Reading mutations in a minibinder against a PTS EIIA component

The target is the ascorbate-specific PTS system EIIA component from Clostridia.

Target sequence: MTRKLKLRCIMEFIKKHNIKTGVAAKDWREAIGKAGQVLLDEGSIEEEYVTQMIEAVQQLGPYIVIAPGIAFAHARPSDLVKKECLSMITLKHPVSFGAGENDPVYVVFAFGATDSTGHLEGLSEIIRFLEQEKNLEKLRAETDSETIYQLMNCK

Starting minibinder sequence: NVTKEEVRKLLRKIAKAVIKIGKKYSERVLKILVQLLMNQQYPEAIQYSDEELYEIFKEEFDKLKKQ

Predicted structure:
């Protein structure tokens, strides 16, 4: 049979080149830094935005770890965000953020918004996807960025 | 410090955006979304519990759905 099951991509919530798998990070600071680096490399944010994301966690604690195993790194909207953007990394080994029951973290998203509700649909769909534990397990186990891209964007 | 009125303003803005998406999200998804966006804009809003923030969001959401 030469025909594959075609997945329907209603909307692209995260770009393929913004998905990195098996990323090594020794601690939470490096994990945030590497997720933010993806956005910096594509030119969507300035370097200081990554610094702001890390500093926010230093000052306020691990508030960005909002569900078991998942961190959403971000800082306040500002001119440091050139365009709305979202990245995702999976960690080669899990990292503690000091987030209690939500530790350890396996997946780190980073996002930048130009206003308070930018990316809201994308974030909503990602959260809906990750709310199902089976989907988080797929992301934790997956090493192929194209497969993750299809899982995240093609329902 | 962030005022309760500023919190309500943002939660209403979020509710408008959710309605505009036109998809149905579970209470749990909406609670996480509300928490994430409030933490982004007002980290100081930690003084409000997740339940309180969601309650305000739901009030504004319900008002908008009646229009």
């Amino acid at each position: 049979m030469t025909r594959k099951l075609k997945l329907r991509c209603i909307m692209e919530f995260i770009k393929k080149h913004n998905i990195k798998t098996g990323v090594a990070a020794k601690d939470w600071r490096e994990a945030i830094g590497k997720a933010g680096q993806v956005l910096l490399d594509e030119g969507s944010i300035e370097e200081e935005y990554v610094t702001q994301m890390i500093e926010a966690v230093q000052q306020l604690g691990p508030y960005i770890v909002i569900a078991p195993g998942i961190a959403f790194a971000h800082a306040r909207p500002s001119d440091l965000v050139k365009k709305e953007c979202l990245s995702m990394i999976t960690l080669k080994h899990p990292v503690s953020f000091g987030a209690g029951e939500n530790d350890p973290v396996y997946v780190v998203f980073a996002f930048g918004a130009t206003d308070s509700t930018g990316h809201l649909e994308g974030l909503s769909e990602i959260i809906r996807f990750l709310e199902q534990e089976k989907n988080l397990e797929k992301l934790r186990a997956e090493t192929d960025s194209e497969t993750i891209y299809q899982l995240m964007n093609c329902k | 410090n962030v005022t309760k009125e500023e919190v309500r303003k943002l939660l209403r803005k979020i509710a408008k955006a959710v309605i505009k998406i036109g998809k149905k999200y579970s209470e749990r998804v909406l609670k996480i979304l509300v928490q994430l966006l409030m933490n982004q804009q007002y980290p100081e809003a930690i003084q409000y519990s997740d339940e309180e923030l969601y309650e305000i969001f739901k009030e504004e959401f319900d008002k908008l759905k009646k229009q």

Every structure and outcome here is a computed view of the interface, and none comes from a laboratory measurement.

Q: Is the I21L+Q35R+Q40H variant a stronger binder than the starting design?

A: Yes, it is predicted to be stronger, and it becomes the baseline on which further mutations are made. Binder H40 keeps the glutamine's contacts with target H74, P77 and F111 and adds a hydrogen bond to the target's A75 backbone. Binder L21 still rests against target L120 and E121, and position 35 still only grazes target I66. The histidine plausibly helps, but no mutation is tested alone.

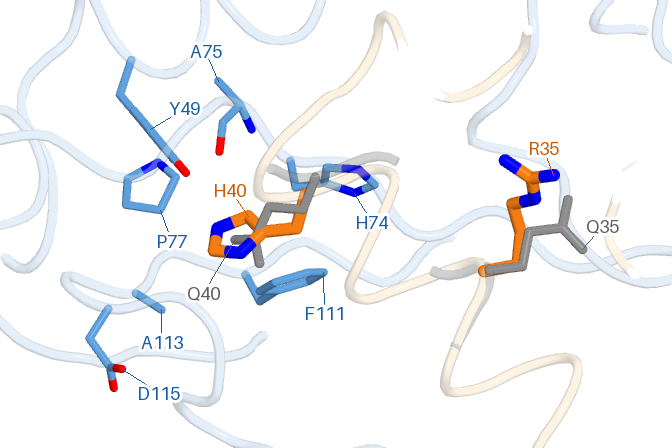
Q40H and Q35R with target H74, A75, P77 and F111, showing old side chains in gray, new ones in orange and target residues in blue. Only one of the repeated predictions is pictured each time, with dashes for its possible hydrogen bonds; the description keeps to bonds found in a majority of the models.

Q: Can I order K23A+L36E without worrying about losing binding?

A: No, predicted binding drops sharply, and the binder can no longer be placed reliably. In the baseline, binder K23 forms salt bridges with target E121 and E125, while binder L36 sits among target I66, F72, F111 and L123. Removing the positive charge and putting a carboxylate in a hydrophobic patch could both be costly.

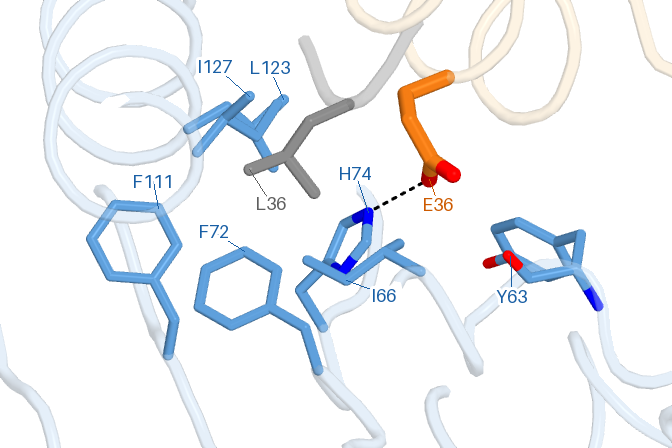
L36E with target I66, F72, F111 and L123.

Q: Does R28K do anything to binding at all?

A: Not really, it is neutral in the prediction, and the baseline keeps R28. Either side chain, on the binder's second helix, is positively charged and only brushes target E131.

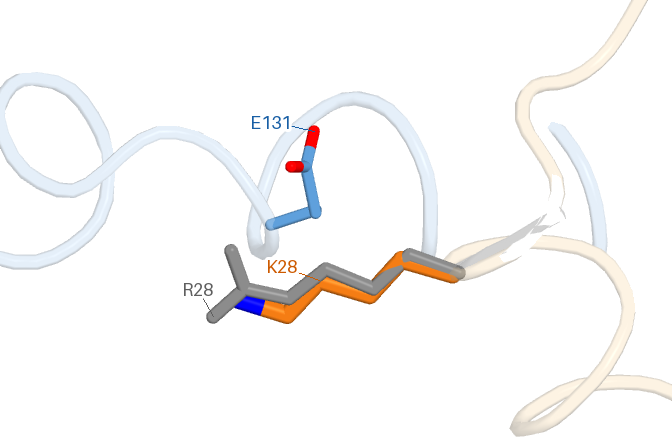
R28K with target E131.

Q: Does A17G+L36I make this a weaker binder?

A: No, it is modelled as a stronger one, and both mutations carry forward. Binder I36 keeps target I66, F72 and F111 and trades target L123 for I127. In the first helix, G17 gives up most of the alanine's contact with target L120, while elsewhere binder S26 regains a hydrogen bond to target E131. Isoleucine's branching may fit the patch better, though the glycine could also contribute.

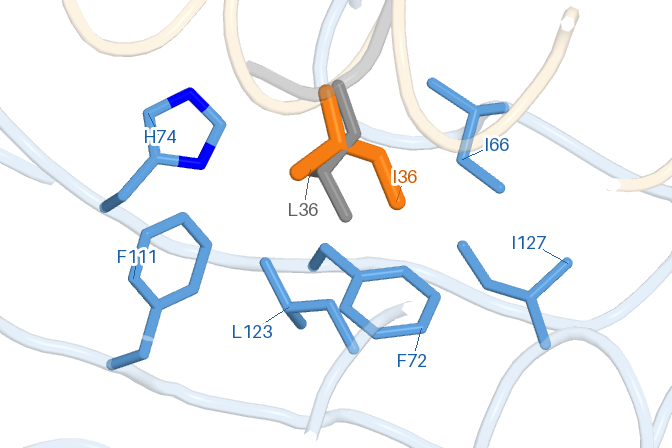
L36I with target I66, F72, F111, L123 and I127.

Q: Is the L10Q+V18F+Y25G variant a stronger binder than the baseline?

A: No, it is predicted to be much weaker. The binder's loop residue Y25 lies across target S124, E125 and R128 and hydrogen bonds to E125; glycine leaves only a faint touch on R128. Binder F18 makes fuller contact with target L120, and Q10 loses an already marginal contact. Losing the tyrosine is a likely cause, though it is not isolated.

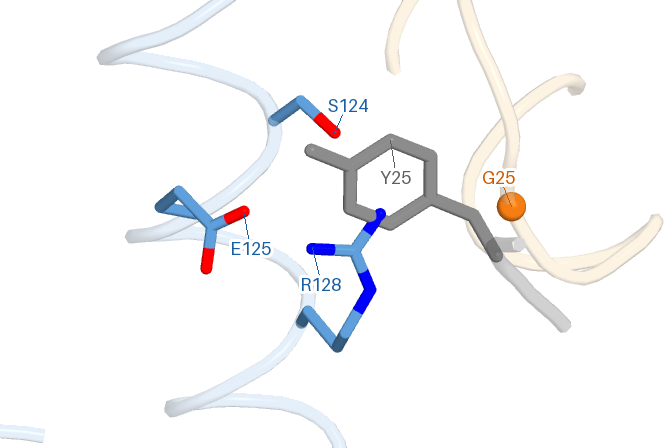
Y25G with target S124, E125 and R128.

Q: Can I order L33Q+P43F without risking binding?

A: No, binding is expected to fall steeply. Binder Q33 exchanges the leucine's contact with target I127 for target L120, L123 and S124, forming new hydrogen bonds, and binder F43 adds target A56 to L60 and R76. Yet binder L21 and L37 both lose target L120. The new contacts may not repay the disturbed hydrophobic packing.

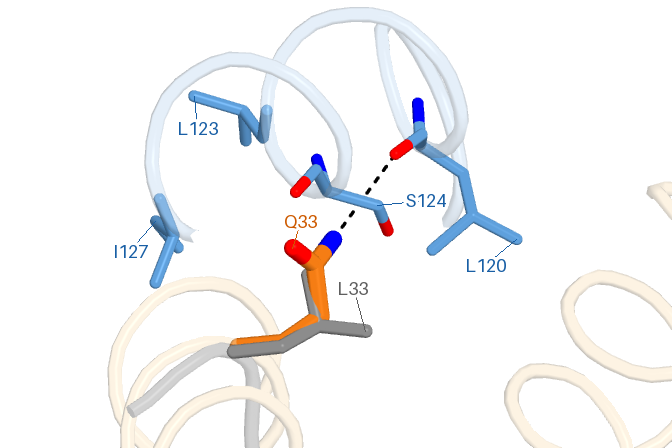
L33Q with target L120, L123, S124 and I127.

Q: Does L21K+I36V have any effect on binding?

A: Yes, it weakens predicted binding. Binder K21 gains a salt bridge to target E121 but leaves target L120, and the shorter V36 no longer reaches target I127. Both mutations surrender hydrophobic contact, which the charge pair apparently cannot replace.

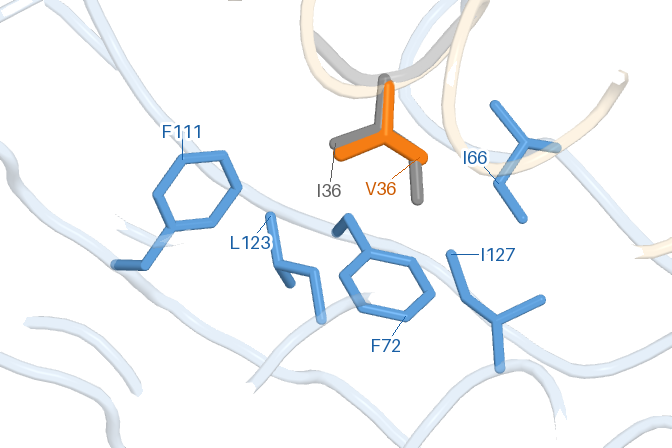
I36V with target I66, F72, F111 and I127.

Q: Does L33Y make this a weaker binder?

A: Yes, far weaker in the prediction. The tyrosine, on the second helix, keeps target I127 and adds S124, but binder L21, Y25 and V29 lose target L120, E125 and R128, respectively. The larger ring may be too bulky here, easing its neighbors away from the target helix.

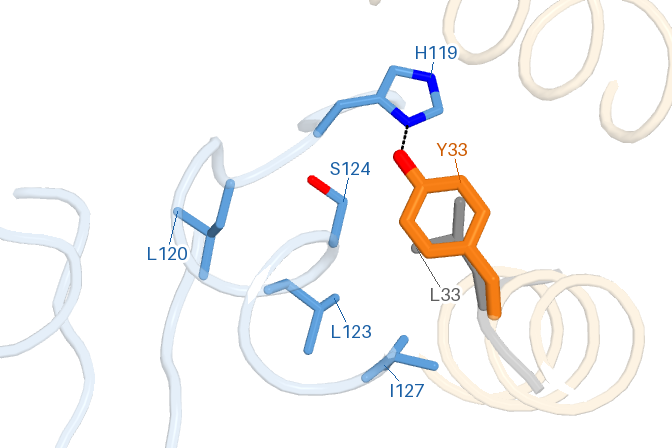
L33Y with target L120, L123, S124 and I127.

Q: Is the Y25V+N39M+H40Y variant stronger than the baseline?

A: No, its computed binding is much weaker. Binder V25 holds none of the tyrosine's contacts, while M39 stays against target Y63. Binder Y40 spreads over more of the target, and its hydrogen bond moves from the target's A75 backbone to that of A113. The loss at position 25 may dominate, but crowding at 40 or the change at 39 could matter too.

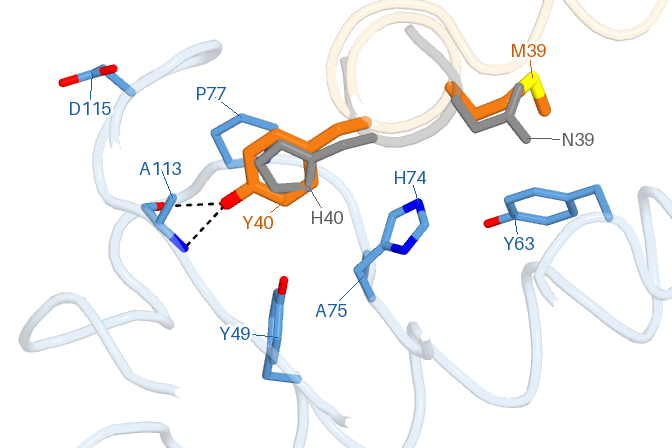
H40Y and N39M with target Y63, H74, A75, P77 and A113.

Q: Can I order L21F and count on keeping binding?

A: No, binding is predicted to drop. The phenylalanine, on the first helix, touches target E121 but loses L120. Salt bridges from binder K23 to target E121 and from binder E44 to target R76 also disappear. Leucine's shape seems to matter, beyond its being hydrophobic.

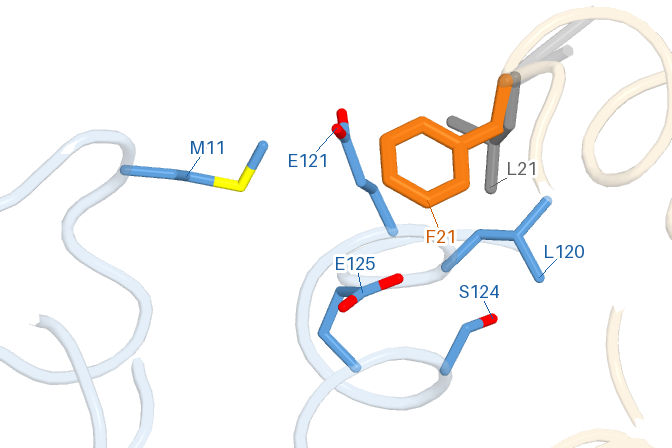
L21F with target L120, E121, S124 and E125.

Q: Does K13M+Y25F change binding at all?

A: Yes, modelled binding weakens. Binder M13 still touches target T117 but loses the lysine's hydrogen bond to target S116. Binder F25 stays on target S124 and R128 but has no hydroxyl to offer target E125. Either missing bond could explain the decline.

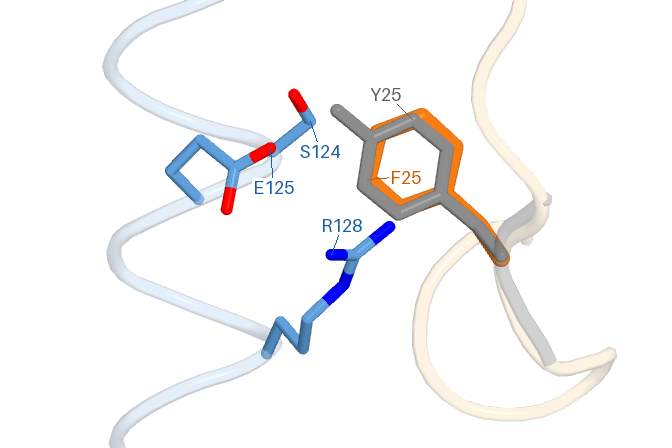
Y25F with target S124, E125 and R128.

Q: Does K13P make this a weaker binder of the target?

A: Yes, it is predicted to be weaker. Proline only skims target S116 and T117, so the hydrogen bond to S116 is again missing. Proline also lacks a backbone NH and may strain the binder's first helix.

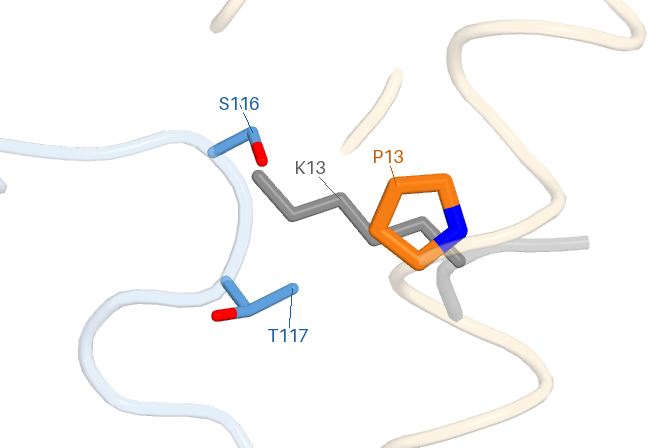
K13P with target S116 and T117.

Q: Is the N39T variant a stronger binder than the baseline?

A: Yes, it is computed to be stronger, and T39 joins the baseline. Like the asparagine, this second-helix threonine leans on target Y63, but it also hydrogen bonds to target H74. A short side chain with a well-placed hydroxyl seems to suit the spot, even though binder I36 loses target I127 and binder P43 loses target L60.

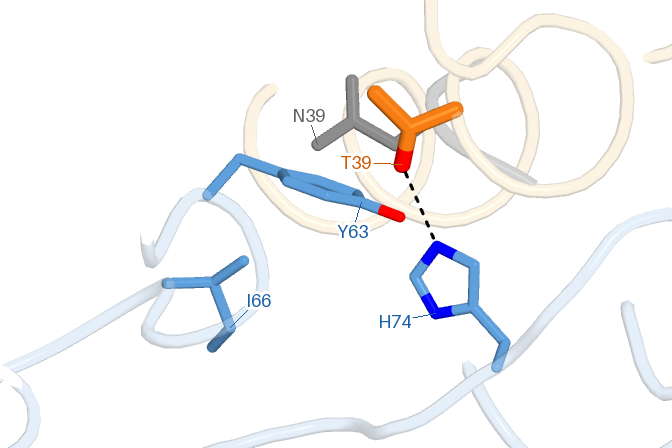
N39T with target Y63, I66 and H74.

Q: Can I order L10Y+T39I without worrying about binding?

A: No, a large drop is predicted. Isoleucine branches like threonine and keeps target Y63, but it cannot hydrogen bond to target H74. Binder Y10 turns a glancing contact with target S116 into a fuller one. The result fits a role for the T39 hydroxyl, although the tyrosine may share the blame.

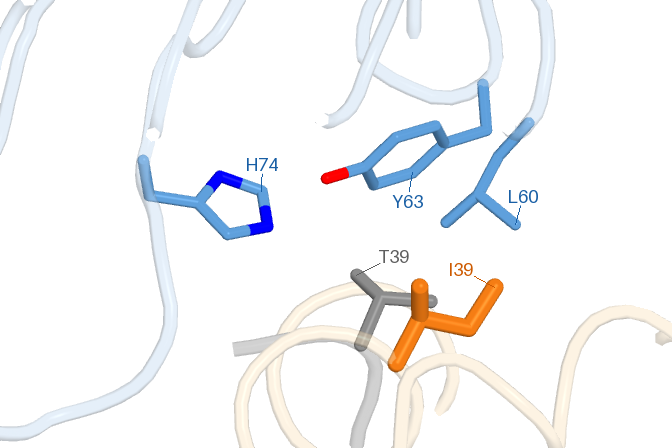
T39I with target L60, Y63 and H74.

Q: Does R35K+L37S do anything to binding?

A: Not really, predicted binding is about the same, and neither mutation is kept. Binder K35 remains at the fringe, near target Y63 and I66. Binder S37 swaps the leucine's contacts with target L120 and L123 for a hydrogen bond to target H119. Binder I14 and L33 now meet target L120, which may compensate.

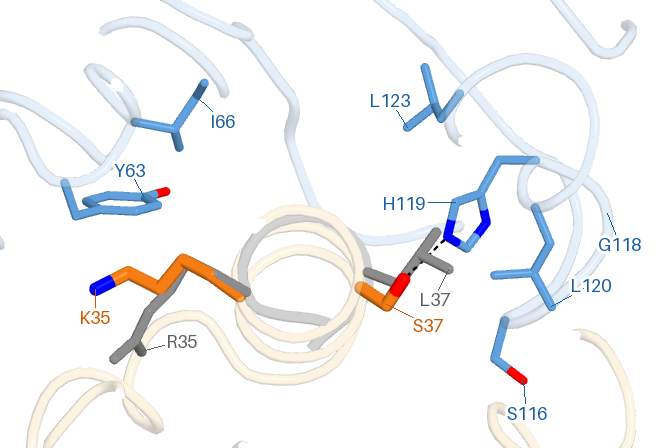
L37S and R35K with target Y63, I66, H119, L120 and L123.

Q: Does P43Q make this a weaker binder?

A: Yes, it is modelled as much weaker. In the binder's third helix, P43 rests against target R76, whereas glutamine meets target L60. The binder shifts on the target, losing the hydrogen bonds from its K13 to target S116 and from its Y25 to target E125. Proline's rigidity may help set the geometry of the whole interface.

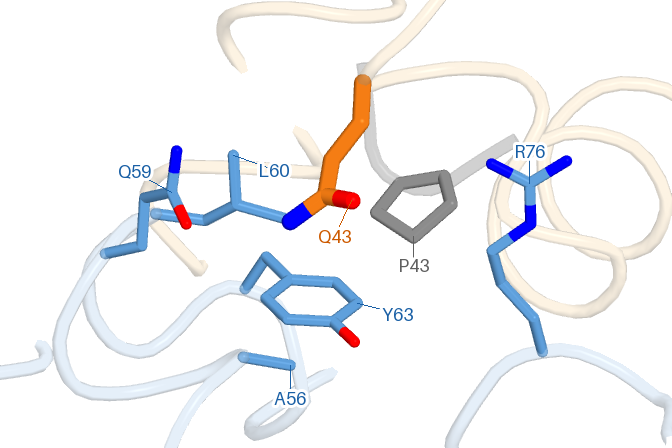
P43Q with target L60, Y63 and R76.

Q: Is the R35K+E44D variant stronger than the baseline?

A: No, it is predicted to be equivalent, and the baseline stands. Binder K35 is again peripheral, and the shorter D44 loses the salt bridge to target R76. That charge pair appears dispensable, as surface salt bridges often are.

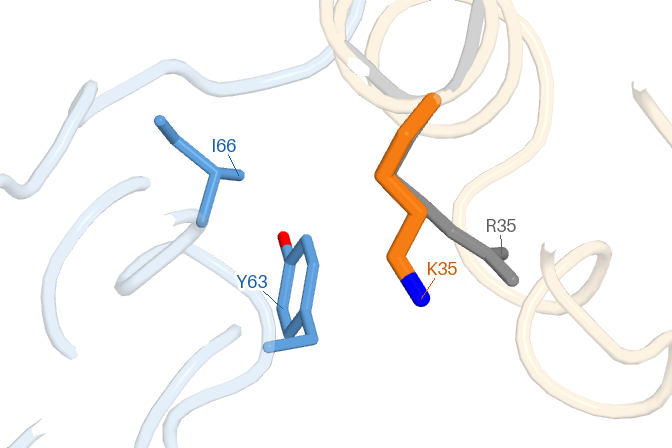
R35K with target Y63 and I66.

Q: Can I order L37A without fear of losing binding?

A: Yes, binding is expected to hold steady, though the baseline keeps L37. Alanine loses target L123 and scarcely reaches target L120. As with serine here, binder I14 and L33 pick up target L120, suggesting that neighbors can cover for a small residue.

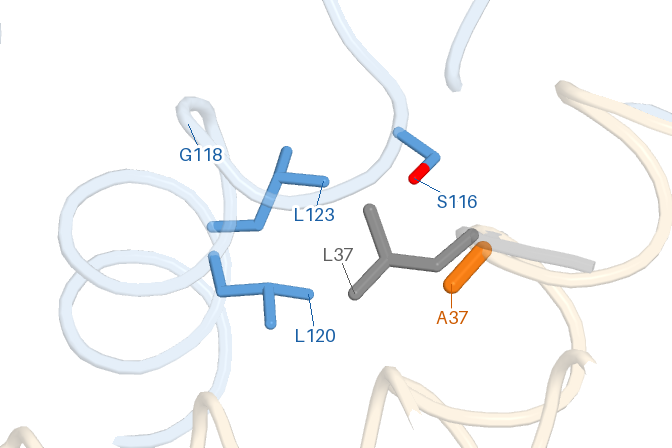
L37A with target L120 and L123.

Q: Does S26A+I32A+I36G affect binding at all?

A: Yes, it greatly weakens predicted binding, leaving no trustworthy bound arrangement. In the baseline, binder S26 hydrogen bonds to target E131, binder I32 covers target I66 and I127, and binder I36 sits against target I66, F72 and F111. Trimming them probably hollows out the hydrophobic center, and glycine may loosen the helix, but their shares cannot be separated.

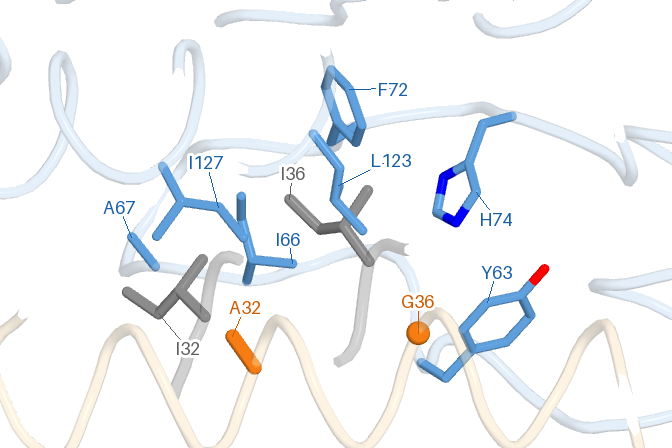
I36G and I32A with target I66, F72 and I127.

The best design overall is the baseline reached with N39T. It carries A17G+I21L+Q35R+L36I+N39T+Q40H and is predicted to bind far better than the starting design, with a confidently modelled interface.

Final sequence: NVTKEEVRKLLRKIAKGVIKLGKKYSERVLKILVRILMTHQYPEAIQYSDEELYEIFKEEFDKLKKQ

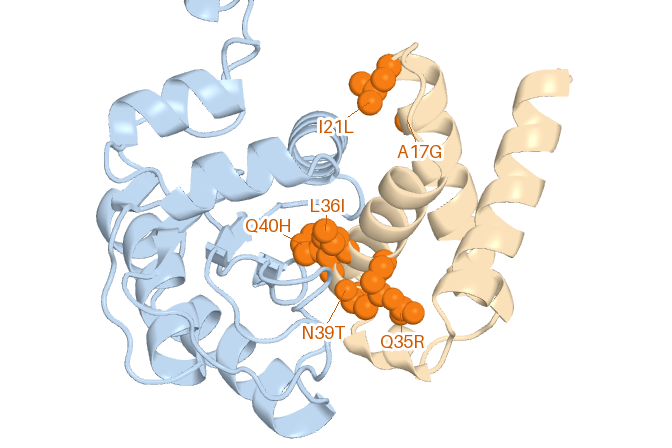
The final complex, with the target in pale blue, the binder in pale orange and side chains that differ from the start as orange spheres.

The predictions favor a binder whose second helix lays aliphatic side chains, I32, L33 and I36, against the target's hydrophobic surface of I66, F72, F111, L123 and I127, with binder L21 covering target L120. Beside these they favor polar groups of the right reach: binder T39 bonding to target H74, K13 to target S116, and Y25 to target E125 while its ring lies along the target helix. Binder H40 fits among target H74, P77, F111 and A113, and proline is favored over glutamine at binder position 43. Of the retained mutations, only N39T shows its benefit alone.

Binder positions 28, 35 and 44 tolerate swaps that keep their charge, and 37 accepts small residues. The predictions disfavor phenylalanine at binder position 21, tyrosine at 33 and proline at 13. On the less direct evidence of combined mutations, they also disfavor charging or shrinking position 36, replacing Y25 and removing the T39 hydroxyl. An added contact is no guarantee of better predicted binding, especially when it displaces packing nearby.